# Tuning a minibinder against Se109

The target was Se109, from Alphabaculovirus: MFAFEHKLSGIFVTVYFDTQRFYFDYEDLTILIKYFGGKVCDKRKLQKLSKWKCLNLTKTLRLLRCYTKSYHVKKFIIDSICPVLINFKR

The starting design was this 91-residue minibinder: QSAEEIAQQRMEAYQAQREKAGKLLDEADLTDEQRDDLAELRDLFNILAKNGTLTEEQWDRFFEIAFRMKPLFVAVAKKLGDSGQRPAYIV

Modelled complex:
């Protein structure tokens, strides 16, 4: 399990690891999106959460498309989180 | 590297980070409920390390405990990342 701090906000994004795949905590993602003033812009595209309230990378990126002002969160995930996770698998 | 060697390296790296976080958790002033949750989570991780997987019921329990324990794990992550440059690897 990993915890990534978004330095400007002080909000942590938790990432779970099952030895094969990484899963992003849904509640942490939505807290960080709301910090940037993001609001749901397409309720019809919101996917039903799995019972674990966690998302793989693909589903996380789909979630971000359902919110306004999600660019900074996407940038944090792609630029700050993903490189660490890829390097950890090596 | 074979797929088996890569999987073993990942498990070893995960266990090493877990041990560092475990020492900080052992030093924490935990409630009895937090101690019980941590012990069960450690048992589930040991089964995962031995068997390479968990059952669906065991995965259910793993995530239930992990979500409940998340605030404690974030506090540990802050201590591990005192320099502020890297995320902490936890349980």
């Amino acid at each position: 399990m990993f915890a990534f701090e978004h330095k400007l906000s002080g909000i942590f994004v938790t990432v779970y690891f099952d030895t094969q795949r990484f899963y992003f905590d849904y509640e942490d993602l939505t807290i960080l999106i709301k910090y940037f003033g993001g609001k749901v812009c397409d309720k019809r595209k919101l996917q039903k959460l799995s019972k674990w309230k966690c998302l793989n990378l693909t589903k996380t990126l789909r979630l971000l498309r359902c919110y306004t002002k999600s660019y900074h969160v996407k940038k944090f995930i792609i630029d700050s989180i993903c490189p660490v996770l890829i390097n950890f698998k090596r | 590297q074979s797929a088996e060697e890569i999987a073993q390296q990942r498990m070893e790296a995960y266990q090493a980070q877990r041990e560092k976080a475990g020492k900080l958790l052992d030093e924490a002033d935990l409630t009895d409920e937090q101690r019980d949750d941590l012990a069960e989570l450690r048992d589930l991780f040991n089964i995962l390390a031995k068997n390479g997987t968990l059952t669906e019921e065991q995965w259910d329990r793993f995530f239930e405990i992990a979500f409940r324990m998340k605030p404690l794990f974030v506090a540990v992550a802050k201590k591990l990342g005192d320099s502020g440059q890297r995320p902490a690897y936890i349980v």

All structures and outcomes here were computed, and none was checked by experiment.

## Helix 3 and the target's strands

The first candidate carried K70I, in the binder's helix 3, and ranked worse than the starting design. K70 had rested against target T14 and formed salt bridges with target D25 and D28, whereas the variant could not be placed reliably on the target. Isoleucine is greasy like the lysine stem but has no charge, so it probably left that acidic patch without a partner. The starting design remained the template, meaning the best design so far and the base for the next candidate.

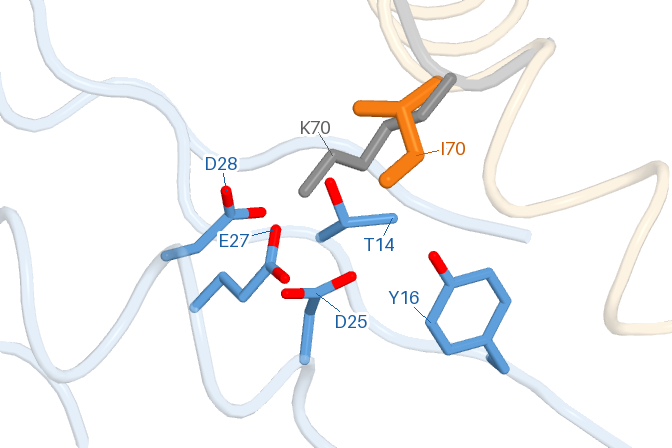
K70I is overlaid on the earlier pose near target T14, D25, E27 and D28, with the old side chain gray, the new one orange and target residues blue. Only one of the repeated predictions is pictured each time, with dashes for its possible hydrogen bonds; some don't hold up in repeat predictions, and the text doesn't count them.

K78Y, farther along helix 3, came out behind in the prediction and was dropped. The lysine had lain against target F12, and with tyrosine no dependable complex emerged. An aromatic partner for phenylalanine sounds reasonable, but a flexible lysine may have fitted where a rigid ring could not.

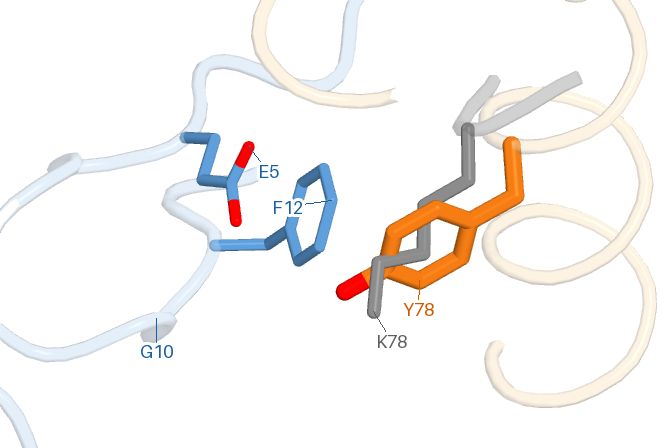
K78Y is shown with target E5, G10 and F12.

Y14F+K70I, which paired a helix 1 substitution with the earlier isoleucine, was predicted to impair binding. In the template, Y14 touched target F88 while K70 held its salt bridges, but this candidate's placement was uncertain. Since K70I had already lost alone, the result said little about removing the Y14 hydroxyl.

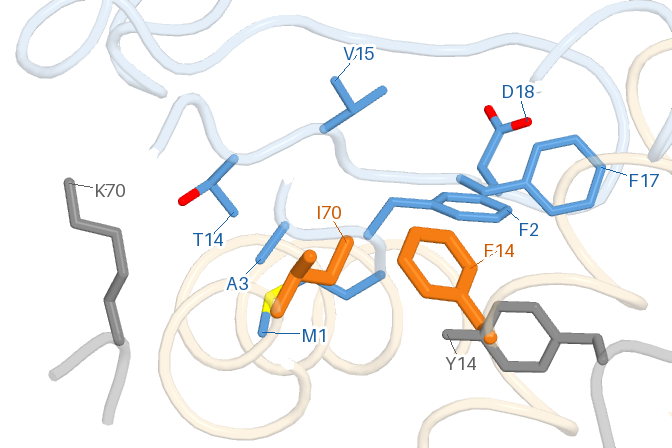
Y14F+K70I is overlaid on the earlier pose, with target residues including M1, F2, T14 and F17.

A13D+F73K, in helices 1 and 3, was inferior by the score. A13 had no consistent target contact, while F73 leaned on target M1, and the variant had no trustworthy docking arrangement. Putting a charge beside methionine was a plausible cause, although aspartate also tends to destabilize helices, and neither substitution was tried alone.

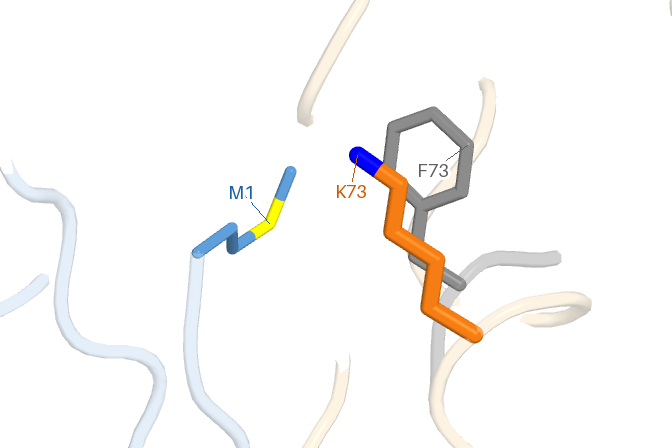
F73K appears beside target M1.

## Helix 1 and the binder's terminal strand

R10Q, in helix 1, ranked better and became the template. The arginine had no regular partner on the target, whereas glutamine grazed target N87. In helix 3, W59 also gained contact with target T19, and F63 with target D18. A shorter, neutral amide may have suited the neighboring asparagine and let the binder settle more closely.

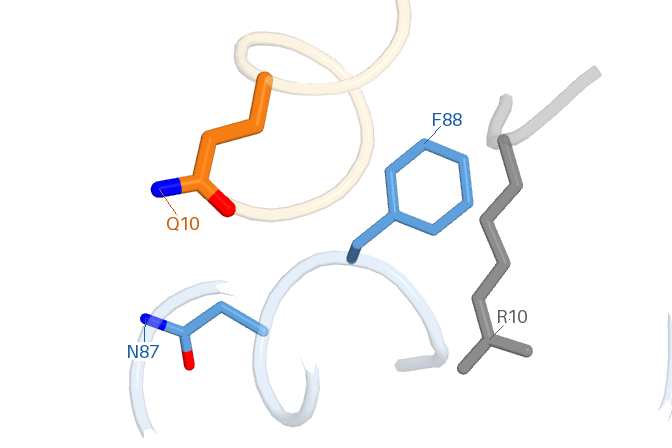
R10Q is shown near target N87 and F88, with the old binder overlaid on the new pose.

P87A+I90T, in the binder's terminal strand and the loop before it, was expected to hurt binding severely. P87 had nestled against target F4 and V84, and I90 had both touched target M1 and hydrogen-bonded to it backbone to backbone. The variant could not be positioned with any certainty. Both substitutions removed nonpolar surface, and losing proline may also have loosened the approach to the strand.

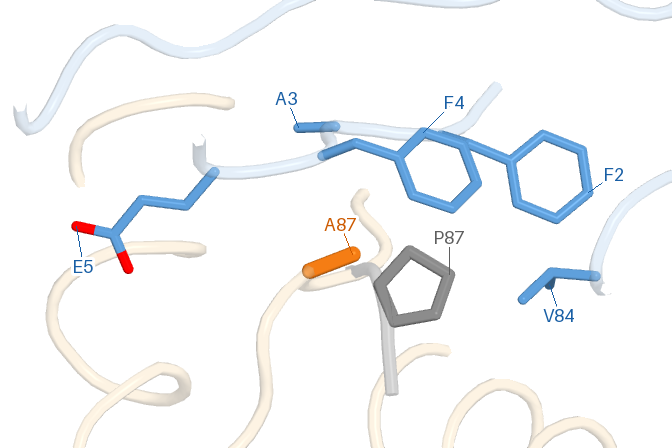
P87A is drawn among target F2, F4 and V84.

F63Y+A88Y, in helix 3 and the strand, came out far behind in the prediction. F63 had sat against target Y16 and D18, while A88 paired its backbone with target A3. No reliable complex was left to inspect. A hydroxyl may have been costly to bury at 63, or a ring too bulky at 88, but the pair could not separate those explanations.

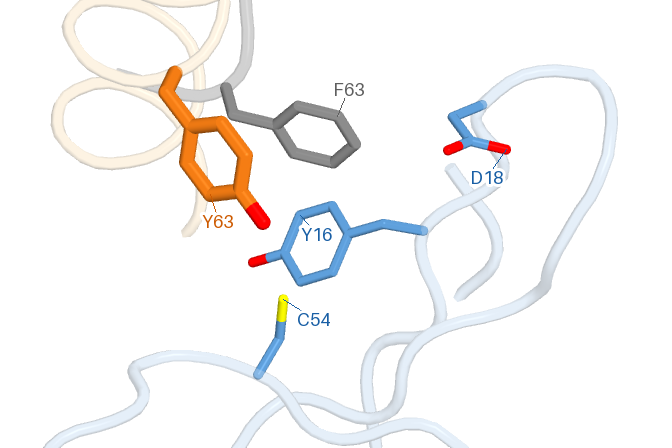
F63Y is overlaid on the earlier pose beside target Y16, D18 and C54.

A7R, early in helix 1, was predicted to improve binding and was carried forward. Alanine had made no lasting contact, but arginine reached target R90 and lay against it. Despite their like charges, arginines can associate through their long stems and flat guanidinium groups, so the extra reach probably mattered.

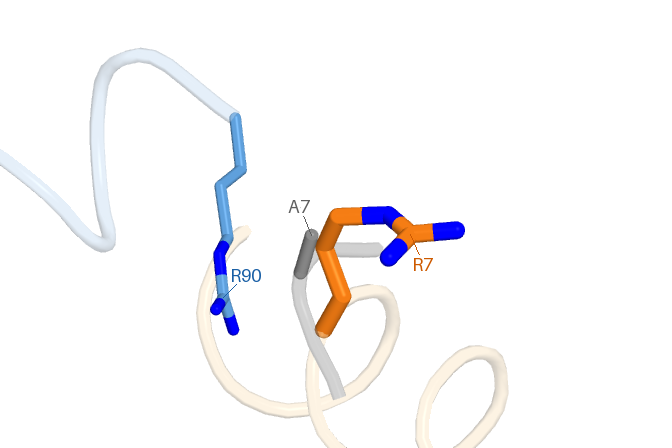
A7R is shown next to target R90.

With A88I in the strand, the candidate ranked worse. The backbone hydrogen bond to target A3 survived, and the larger side chain gained no new partner. Isoleucine normally suits a strand, and the contacts did not explain why it lost here.

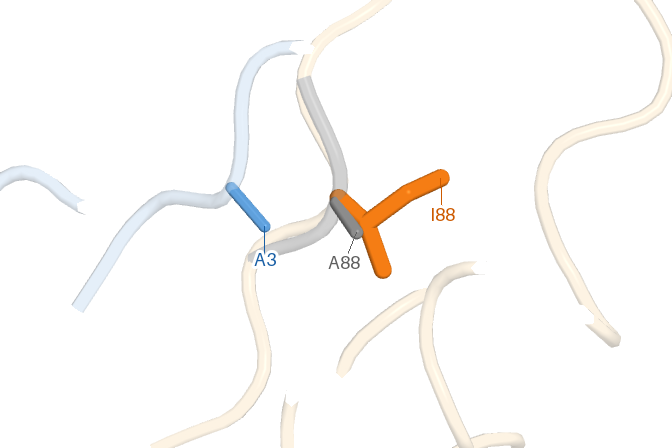
A88I appears alongside target A3.

I47L+P71K+I90L+V91F was superior by the score, and all four substitutions entered the template. Positions 47 and 71, in helices 2 and 3, had no persistent target contact before or after. In the strand, L90 and F91 kept the backbone hydrogen bonds to target M1, although leucine lacked the packing that I90 had made there. The contacts offered no clear reason for the gain, but they showed that backbone pairing could outlast a change of side chains.

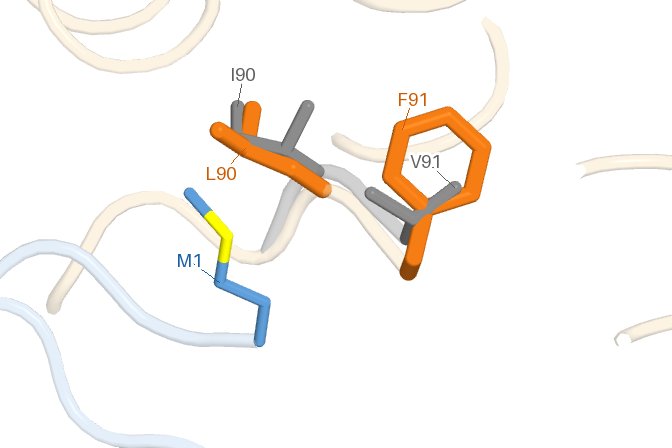
I90L+V91F is shown with target M1.

## Contacts around target Y16 and F88

A66G+A88I, in helix 3 and the strand, was expected to hurt binding. A66 had fitted against target Y16, which glycine only brushed. I88 kept its backbone bond to target A3, and L90 picked up packing against target M1. Because A88I had already lost on an earlier template, this candidate could not establish what the glycine cost.

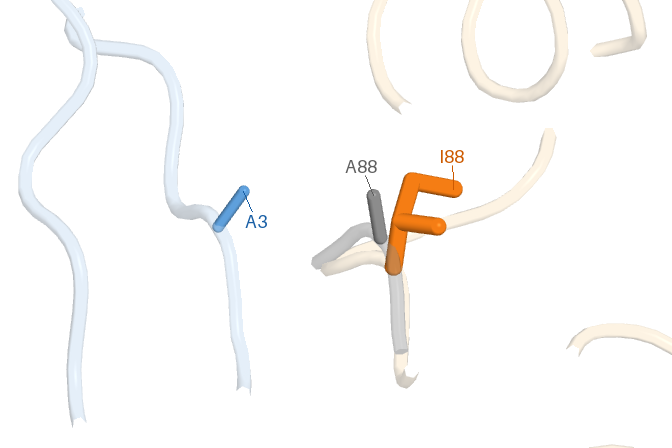
A88I is drawn with target A3.

M11W+Y14I+W59Y+F73L ranked far worse. In the template, M11 and Y14 of helix 1 both met target F88, while in helix 3 W59 covered target D18 and T19 and F73 touched target M1. The prediction found no convincing placement for the variant. Reshaping several packing surfaces together probably spoiled the fit, though no single substitution could be blamed.

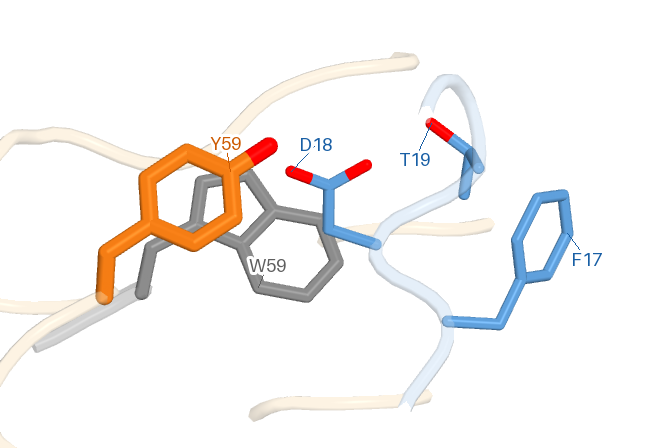
W59Y is shown near target F17, D18 and T19.

A66G alone was inferior by the score. Contact with target Y16 again became marginal, and L90 again gained packing against target M1. This isolated the glycine as a liability, likely because alanine's methyl group filled a small space against the ring, and perhaps also because glycine makes helices less stable.

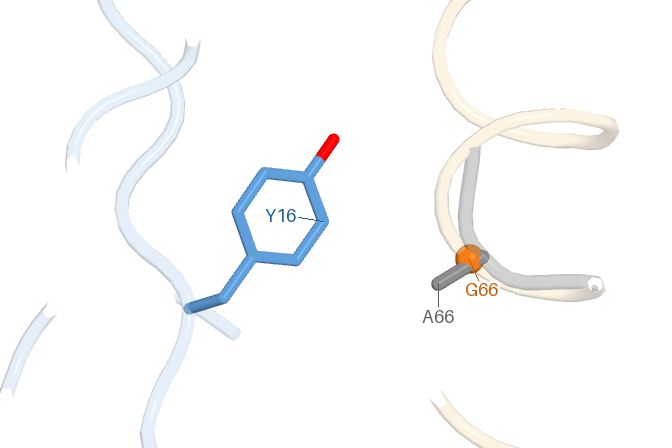
A66G appears beside target Y16.

Y89R, in the strand, was predicted to impair binding. Arginine retained the tyrosine's partners, target F2 and F88, and L90 added packing against target M1. No lost contact accounted for the result, but a neutral aromatic ring may have suited those phenylalanines better than a flexible, charged side chain.

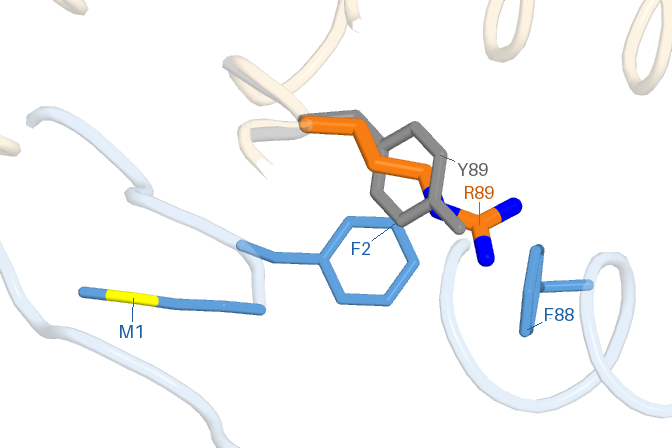
Y89R is shown with target M1, F2 and F88.

## The helices and the edges of the interface

K20R+F62S, in helices 1 and 3, came out ahead in the prediction and became the template. Neither position engaged the target consistently before or after, but the adjacent binder residue F63 gained contact with target C54. Removing a bulky neighbor may have let F63 shift, although the effect of F62S was never separated from that of K20R.

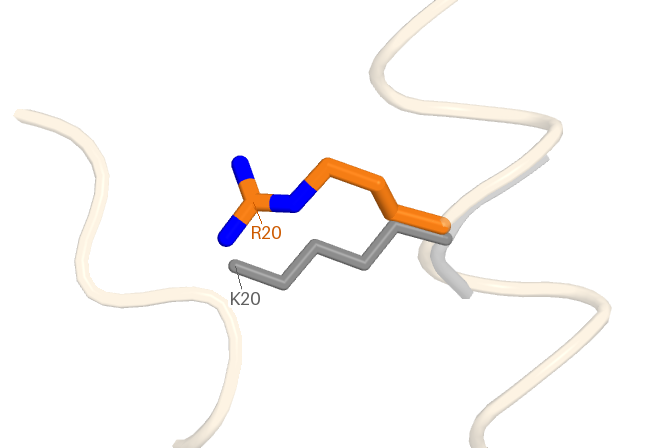
K20R is shown with no target residue close enough to draw.

R7E+W59V, also in helices 1 and 3, was far inferior by the score. In the template, R7 donated a hydrogen bond to the backbone of target R90. Glutamate still touched that residue but lost the bond, as a carboxylate is no donor. V59 kept contact with target D18 but no longer reached T19. Either loss could have mattered, and placing an opposite charge near target R90 did not rescue the pair.

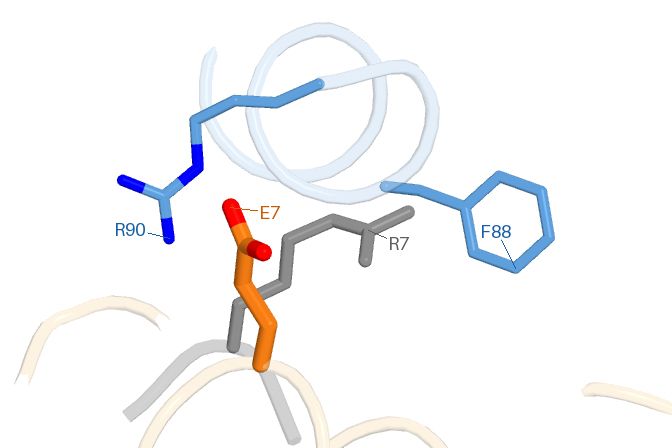
R7E is drawn near target F88 and R90.

F45Y+F67I, in helices 2 and 3, was expected to help binding, so both were kept. F45 had no stable target contact, while Y45 lightly touched target F17. I67 preserved the phenylalanine's contacts with target Y16 and K53 but gave up C54. Elsewhere, F63 gained target F17 and L48 lost target T19. This looked like a favorable redistribution of packing, with no way to credit either substitution alone.

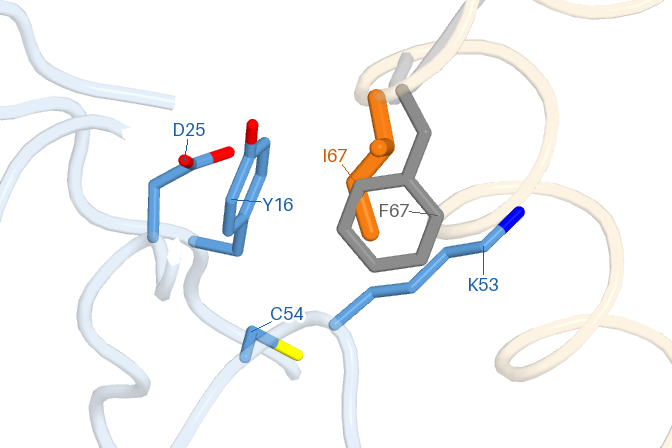
F67I is shown among target Y16, D25, K53 and C54.

Y14F+F73I, in helices 1 and 3, ranked far worse. F14 kept target F88 and added target F2 and V84, and I73 still met target M1. However, R7 lost a hydrogen bond to the backbone of target F88, and Q10 lost one to target N87, both present in the template by then. Helix 1 may have shifted toward nonpolar packing at the expense of those bonds, though the smaller side chain at 73 could also have contributed.

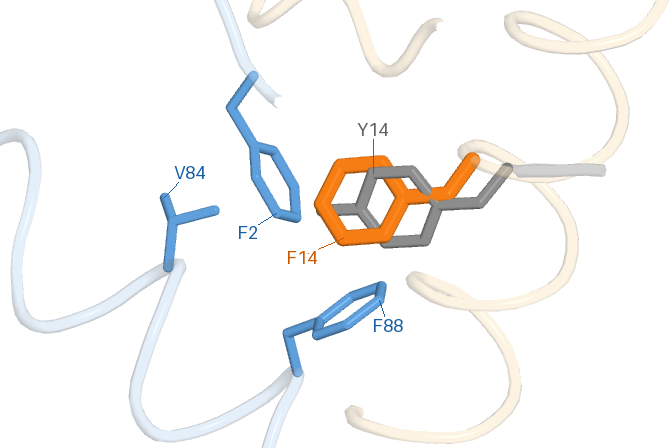
Y14F appears with target F2, V84 and F88.

A66I, in helix 3, came out behind in the prediction. Isoleucine kept alanine's contact with target Y16 and also reached target M1. Since glycine had lost here too, the site seemed sized for a methyl group, with a branched side chain perhaps crowding the surrounding interface.

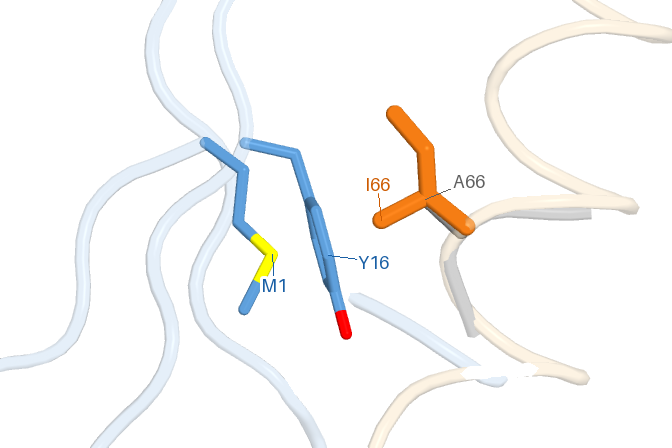
A66I is shown beside target M1 and Y16.

## What Se109 wanted across the interface

The best design was the F45Y+F67I candidate, which ranked far better than the start. In full, it carried A7R+R10Q+K20R+F45Y+I47L+F62S+F67I+P71K+I90L+V91F, and its interface was predicted with confidence.

Its sequence was: QSAEEIRQQQMEAYQAQRERAGKLLDEADLTDEQRDDLAELRDLYNLLAKNGTLTEEQWDRSFEIAIRMKKLFVAVAKKLGDSGQRPAYLF

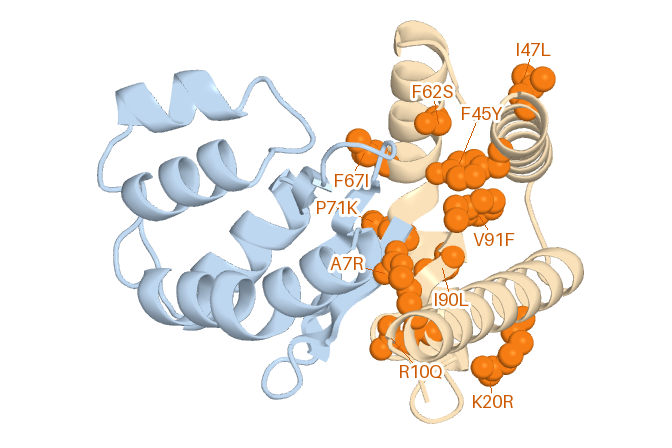
The final complex is shown with the target pale blue, the binder pale orange and side chains that differ from the start as orange spheres.

On helix 1, the predictions favored polar side chains with enough reach to hydrogen-bond to the target's C-terminal end. In the final model, R7 bonded to the backbone of target N87, F88 and R90, and Q10 bonded to target N87. Beside them, M11 and Y14 supplied nonpolar surface against target F88.

On helix 3, they favored closely fitted packing next to a positive charge. W59 covered target D18 and T19, while aromatic F63, small A66 and aliphatic I67 gathered around target Y16. K70 formed salt bridges with target D25, E27 and D28. Farther along, F73 met target M1, and V74 and K78 lay against target F12.

At the binder's tail, the favored arrangement paired the backbone of A88 with target A3, and those of L90 and F91 with target M1. P87 fitted against target F2, F4 and V84, and aromatic Y89 against target F2 and F88. Binder R86 added a salt bridge to target E5, although it also sat near the like charge of target K7.

The clearest things to avoid, because each ranked worse alone, were isoleucine in place of K70, tyrosine at 78, glycine or isoleucine at 66, isoleucine at 88 and arginine at 89. Replacing binder M11, Y14, W59, F63, F73 or P87, or reversing the charge of R7, was tried only in combinations, so those warnings were less certain. Overall, the predictions favored keeping the hydrogen bonds and salt bridges and matching side-chain size to the site over simply touching more of the target.